The target is the cell envelope biogenesis protein OmpA from Hymenobacteraceae.

Target sequence: MKFNFFKASLSLVLCSSLMASCVSSKKYEDLQASKEALEREQAASKQKVDELSTSLKDREQKLAEMERAMNEQQKILDNLKNEVNSALQGFNQGDLSVSVKDGKVYVSMSDKLLFATGSTKVNTGGQKAINQLVDVLKKNQEVGVMVEGHTDDVSVAGGMKYMSDNWDLSVLRATEITRMMTQKGLSPDRVTPAGRSYYMPVDTGRTPEAKAKNRRTEIILTPDFSEVYKIIGLQS

Starting nanobody, numbered sequentially along the chain: QLQLVESGGGLVQAGGSMRLSCAASGSIYAAVIGWHRQAPGKQRELVAAILGSLTKYDDSVKGRFTISRDNTKNTVYLQMNSLKVEDTAVYYCARVRRGPPDKIYWGQGTQVTVSS

Every structure and binding effect described here is predicted by computation, not measured.

Would the G26D/I50D variant be expected to bind better or worse than the starting nanobody?

Worse, by prediction, so the starting design remains the template, the best design so far on which each variant is built. Binder G26 has no stable contact, while I50 only grazes target I231. The variant cannot be placed reliably on the target. A charge beside that hydrophobic residue may be costly, but neither substitution is tested alone.

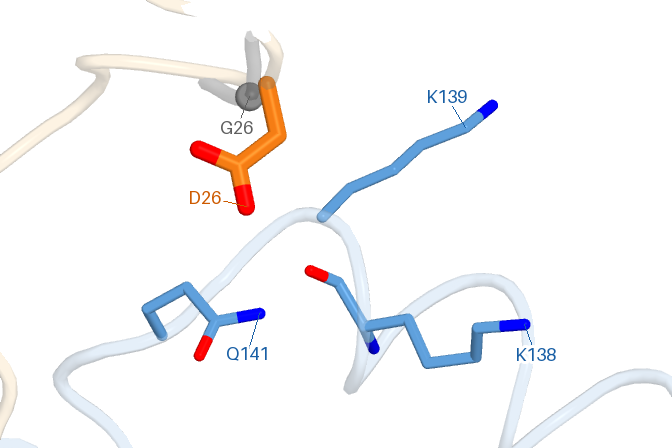
G26D laid onto the earlier pose near target K138, K139 and Q141, with the old residue gray, the new one orange and target residues blue. Each close-up shows one of several predicted models, with close polar atoms joined by dashes; only those that persist from model to model count as bonds in the text.

What is the predicted impact of S53D/L54I/R95E on binding strength?

Predicted strength decreases. In the template, S53 hydrogen-bonds to target E72, L54 rests against target R68, A69, E72 and I232, and R95 forms a salt bridge with target E142. The variant has no dependable pose, but repulsion is plausible, since both glutamates would now face acidic side chains.

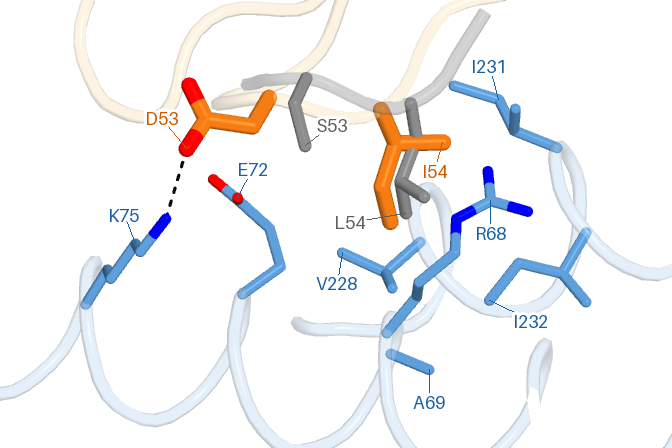
S53D and L54I with target residues including R68, A69, E72 and I232.

Does Y29S favour or disfavour binding in the model?

It disfavours modelled binding. Binder Y29, in CDR1, lies against I76 and N79 on a target helix. Serine is probably too small to cover that surface, although the variant's placement is uncertain.

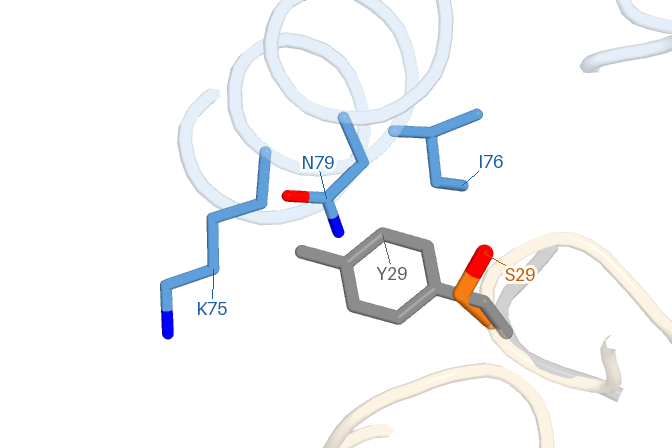
Y29S with target K75, I76 and N79.

Can I order Y29M/S53K without expecting to lose binding?

No, binding is predicted to drop. The substitutions remove the ring beside target I76 and N79 and the small hydroxyl side chain at target E72. Lysine might seem a natural partner for glutamate, but no trustworthy pose emerges to show such a pair, and either change could be responsible.

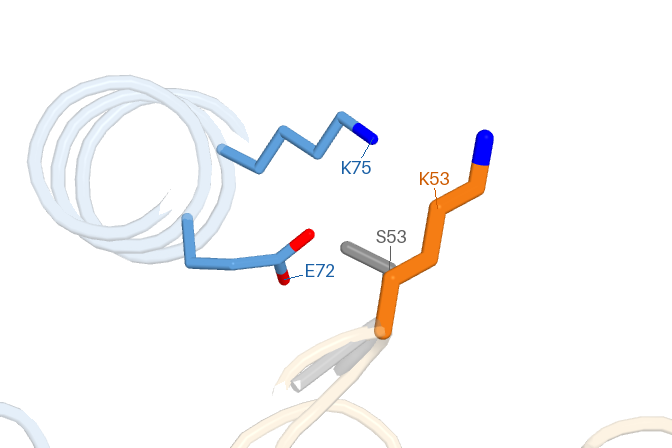
S53K with target E72 and K75.

Would A30I/V32F be expected to bind better or worse than the template?

Neither; the prediction is about the same, and the template stays. Binder I30 keeps alanine's contact with target I76 and reaches N140, while binder F32 meets the same target residues as valine, E227 and I231. Binder L54 also gains target I231. The extra bulk seems tolerated without being useful.

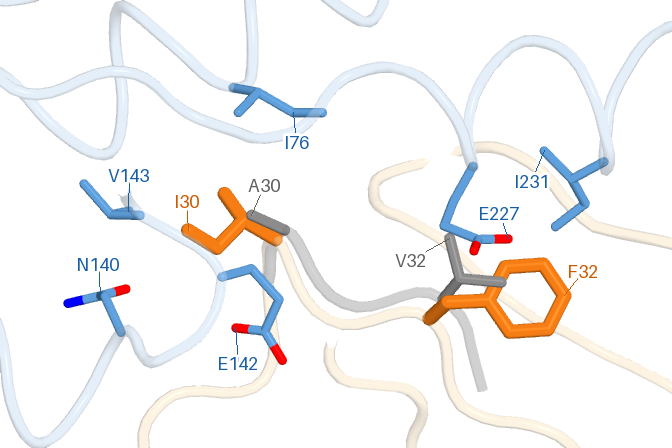
A30I/V32F with target residues including I76, N140, E227 and I231.

How does L51K/T55Y/R95H affect computed binding strength?

Computed strength decreases. In the template's CDR2, L51 sits against target V228 and T55 brushes target I231. The variant's geometry is unresolved, but lysine would bring charge to a hydrophobic patch, and mostly neutral histidine would poorly replace R95 in its salt bridge with target E142.

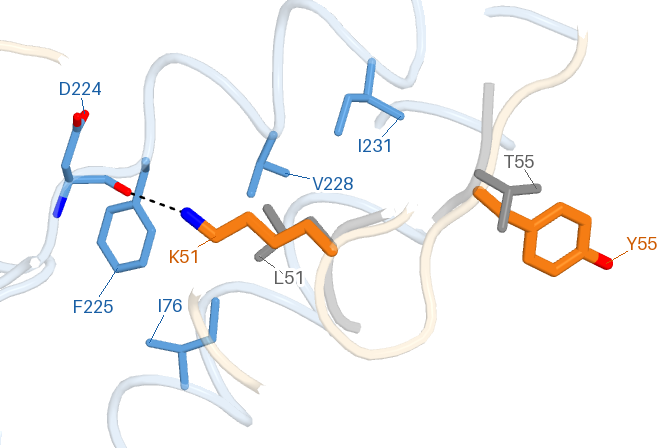
L51K and T55Y with target residues including I76, V228 and I231.

Is A30M predicted to favour or disfavour binding?

It is predicted to do neither, and is not carried forward. Methionine extends the binder's reach from target I76 to N140 and V143 as well. The contacts do not explain why this broader packing brings no gain.

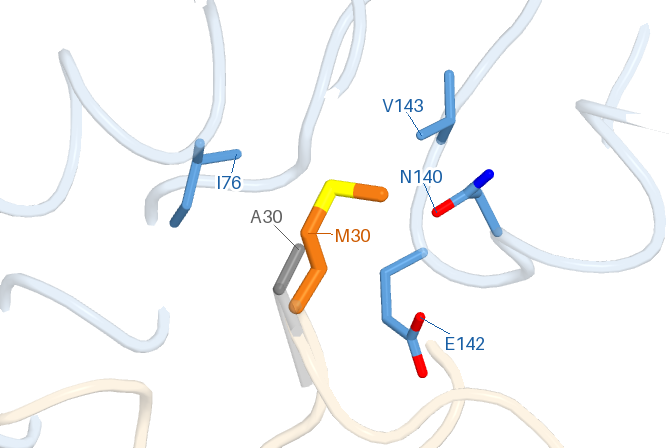
A30M with target I76, N140, E142 and V143.

Can I order Y29F/A30N/D102K and expect to keep binding?

Yes, predicted binding holds steady, though the template is unchanged. Binder F29 keeps target N79 but loses I76, while binder N30 retains I76 and adds a hydrogen bond to target N140. In CDR3, D102 has no lasting partner, whereas K102 forms salt bridges with target D224 and E227, close to the like charge of target K230. Binder R98 also rearranges its contacts. Gains and losses may cancel.

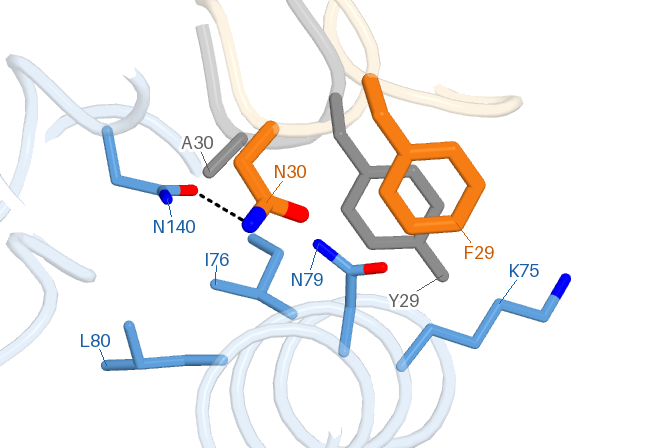
Y29F and A30N with target residues including I76, N79 and N140.

Would A49W/G99R be expected to bind better or worse than the template?

Far better, by prediction, and it becomes the template. Neither original residue touches the target consistently. Now binder W49, in CDR2, leans on E227 and I231 of a target helix, and R99, in CDR3, lightly touches target G144, T222 and D224. The pose shifts: binder K56 gains a salt bridge with target E65, while binder L51, L54 and R97 lose their packing against target V228, I232 and Q141, respectively. The larger side chains may bridge gaps and reseat the nanobody, but the credit belongs to the pair.

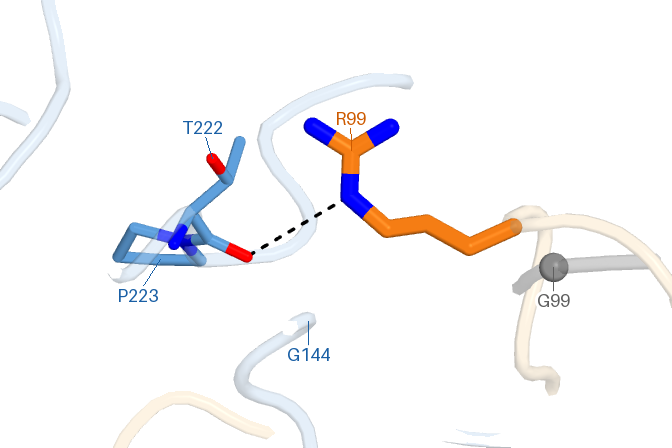
G99R with target G144, T222 and P223.

What does Y29H/G52K do to predicted binding strength?

Predicted strength decreases sharply. In the template, Y29 contacts target N79 and G52 just reaches target E72. No reliable arrangement is found for the variant. Histidine may cover the helix less well, or lysine may crowd a spot that suits glycine, despite the nearby opposite charge.

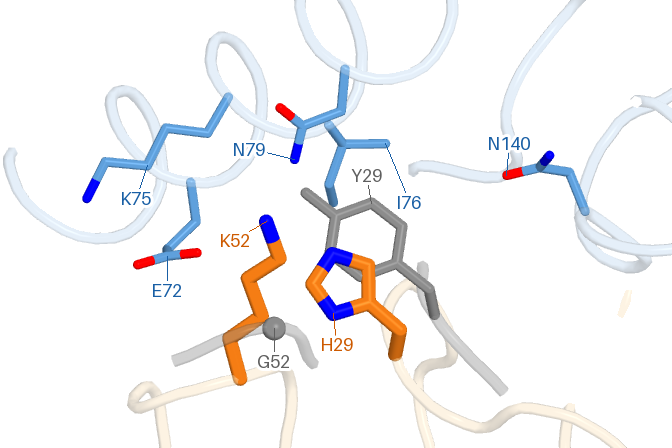
Y29H/G52K with target residues including E72, I76 and N79.

Does A30M/K56R/P101V favour or disfavour modelled binding?

It favours modelled binding, and all three substitutions join the template. Where A30 touches only target I76, M30 nestles among target I76, L80, N140, E142 and V143, a partly hydrophobic site suited to a flexible, nonpolar chain. Binder R56 trades lysine's salt bridge with target E65 for contact with target I231, which binder W49 loses. V101, like the proline, has no steady partner. Binder Y29 gains hydrogen bonds to target E83 and the L80 backbone, and binder R99 bonds to target S226. Since A30M alone is neutral on the starting design, any benefit from it may depend on the shifted pose or the accompanying substitutions.

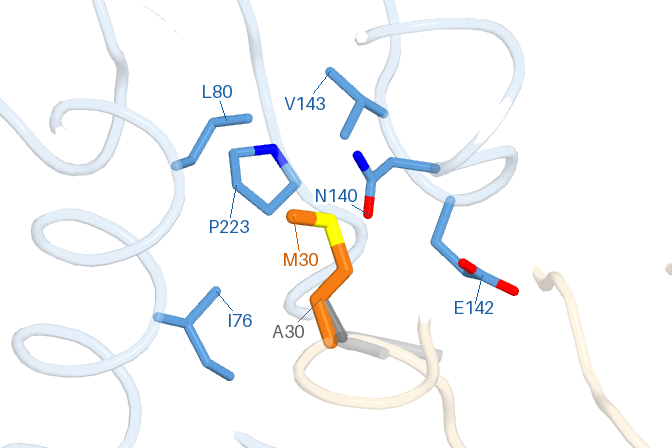
A30M with target residues including I76, L80, N140 and V143.

Can I order D102P without expecting weaker binding?

Yes, binding is predicted to improve, and this variant becomes the template. Neither aspartate nor proline holds a target contact here, so the effect appears indirect. Binder R97 gains a hydrogen bond to the target Q141 backbone and V101 settles against target D189, while R99 loses its bond to target S226. Proline may shape CDR3 usefully, and removing a negative charge near an acidic surface may also help.

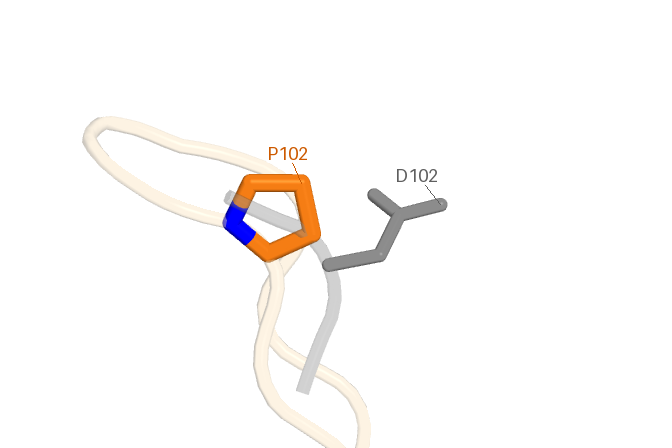
D102P, with no target residue close enough to be drawn.

Would K103H be expected to bind better or worse than the template?

Worse, by prediction. Binder K103 makes only glancing contact with target D189, and histidine loses even that. Farther away, binder S27 loses its backbone hydrogen bond with target K139, and Y29 its bonds to target L80 and E83. New packing by binder W49 and P100 apparently does not compensate. Lysine's charge may help orient the nanobody.

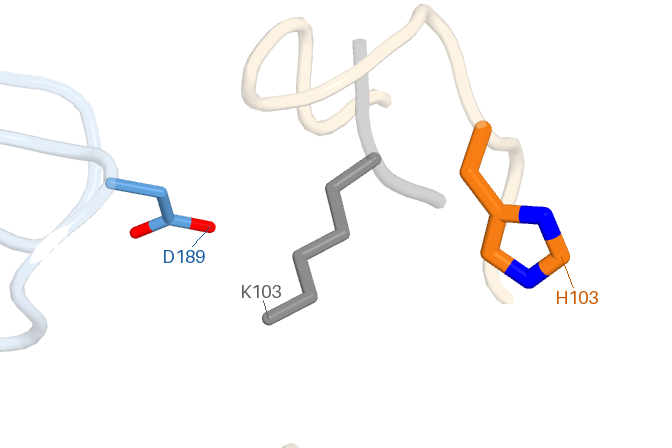
K103H with target D189.

What is the impact of R99L/P100V/V101P on computed binding strength?

Computed strength decreases greatly. In the template, R99 rests on target D224 and hydrogen-bonds with D224 and S236, P100 contacts target G144, and V101 contacts target D189. In the variant, L99 lies against D189 instead, V100 merely skims it, and P101 has no stable partner. The same CDR1 hydrogen bonds disappear too. The CDR3 tip seems displaced, though no single substitution can be blamed.

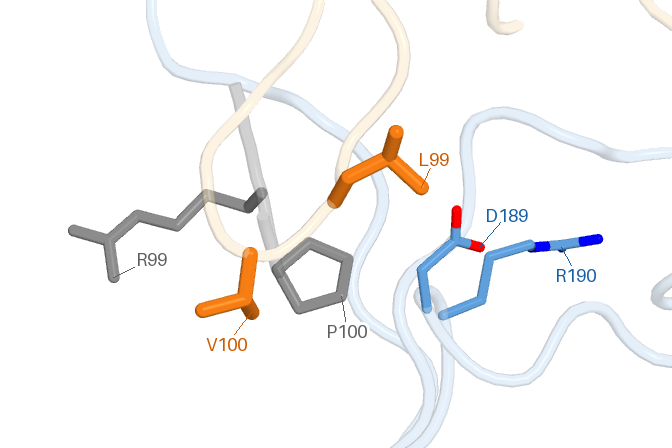
R99L and P100V with target D189 and R190, the old binder laid onto the new pose.

Is A31L expected to favour or disfavour binding?

It strongly disfavours predicted binding. Binder A31 scarcely reaches target E142, whereas leucine presses against it. Binder S27 and Y29 again lose their hydrogen bonds to target K139, L80 and E83, although Y29 finds a new one to target N79. The added bulk probably pushes CDR1 out of position.

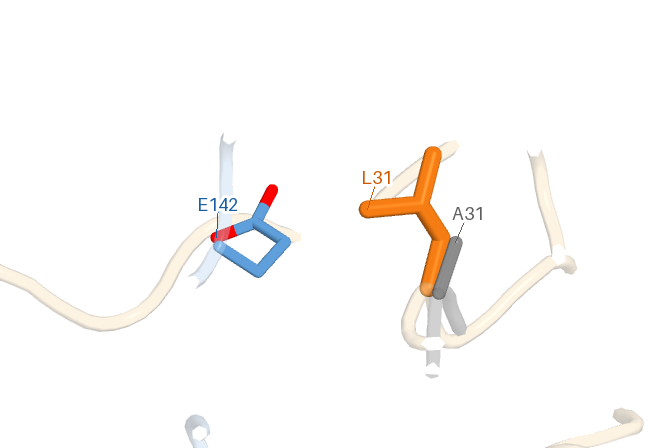
A31L with target E142.

The best design overall carries A30M/A49W/K56R/G99R/P101V/D102P. Its interface is modelled with confidence, and it is predicted to bind far better than the start.

Final sequence: QLQLVESGGGLVQAGGSMRLSCAASGSIYMAVIGWHRQAPGKQRELVAWILGSLTRYDDSVKGRFTISRDNTKNTVYLQMNSLKVEDTAVYYCARVRRRPVPKIYWGQGTQVTVSS

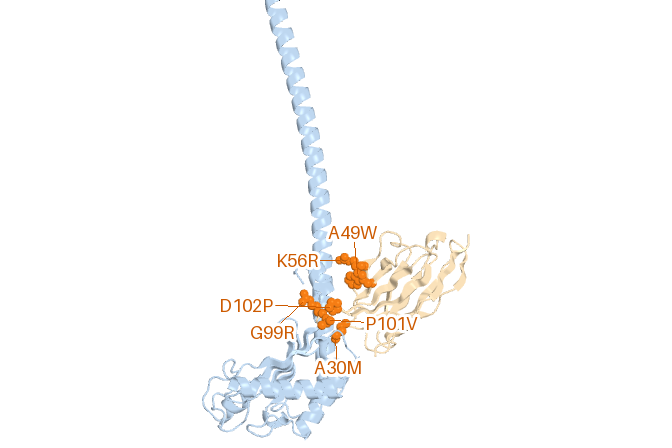
The whole final complex, with the target pale blue, the binder pale orange and side chains that differ from the start as orange spheres.

Against this target, the predictions favour a binder that packs against the helices and offers positive charge to the acidic residues. In CDR1, that means tyrosine at 29 for packing and hydrogen bonding along target I76 to E83, methionine at 30 in the final setting, and a small residue at 31. In CDR2, S53 supplies hydrogen bonds to target E72, while W49, L51 and L54 provide bulky nonpolar surfaces. Binder arginines 56, 95, 97 and 98 pair with target E65, E142, D189 and E227, respectively, and R99 sits on target D224, with binder P102 and K103 apparently helping indirectly. The predictions argue against shrinking Y29 to serine, enlarging A31 to leucine or exchanging K103 for histidine. Less certainly, because those substitutions come in groups, they also discourage new charges at binder positions 50 to 53, replacing R95 and rewriting the final CDR3 tip.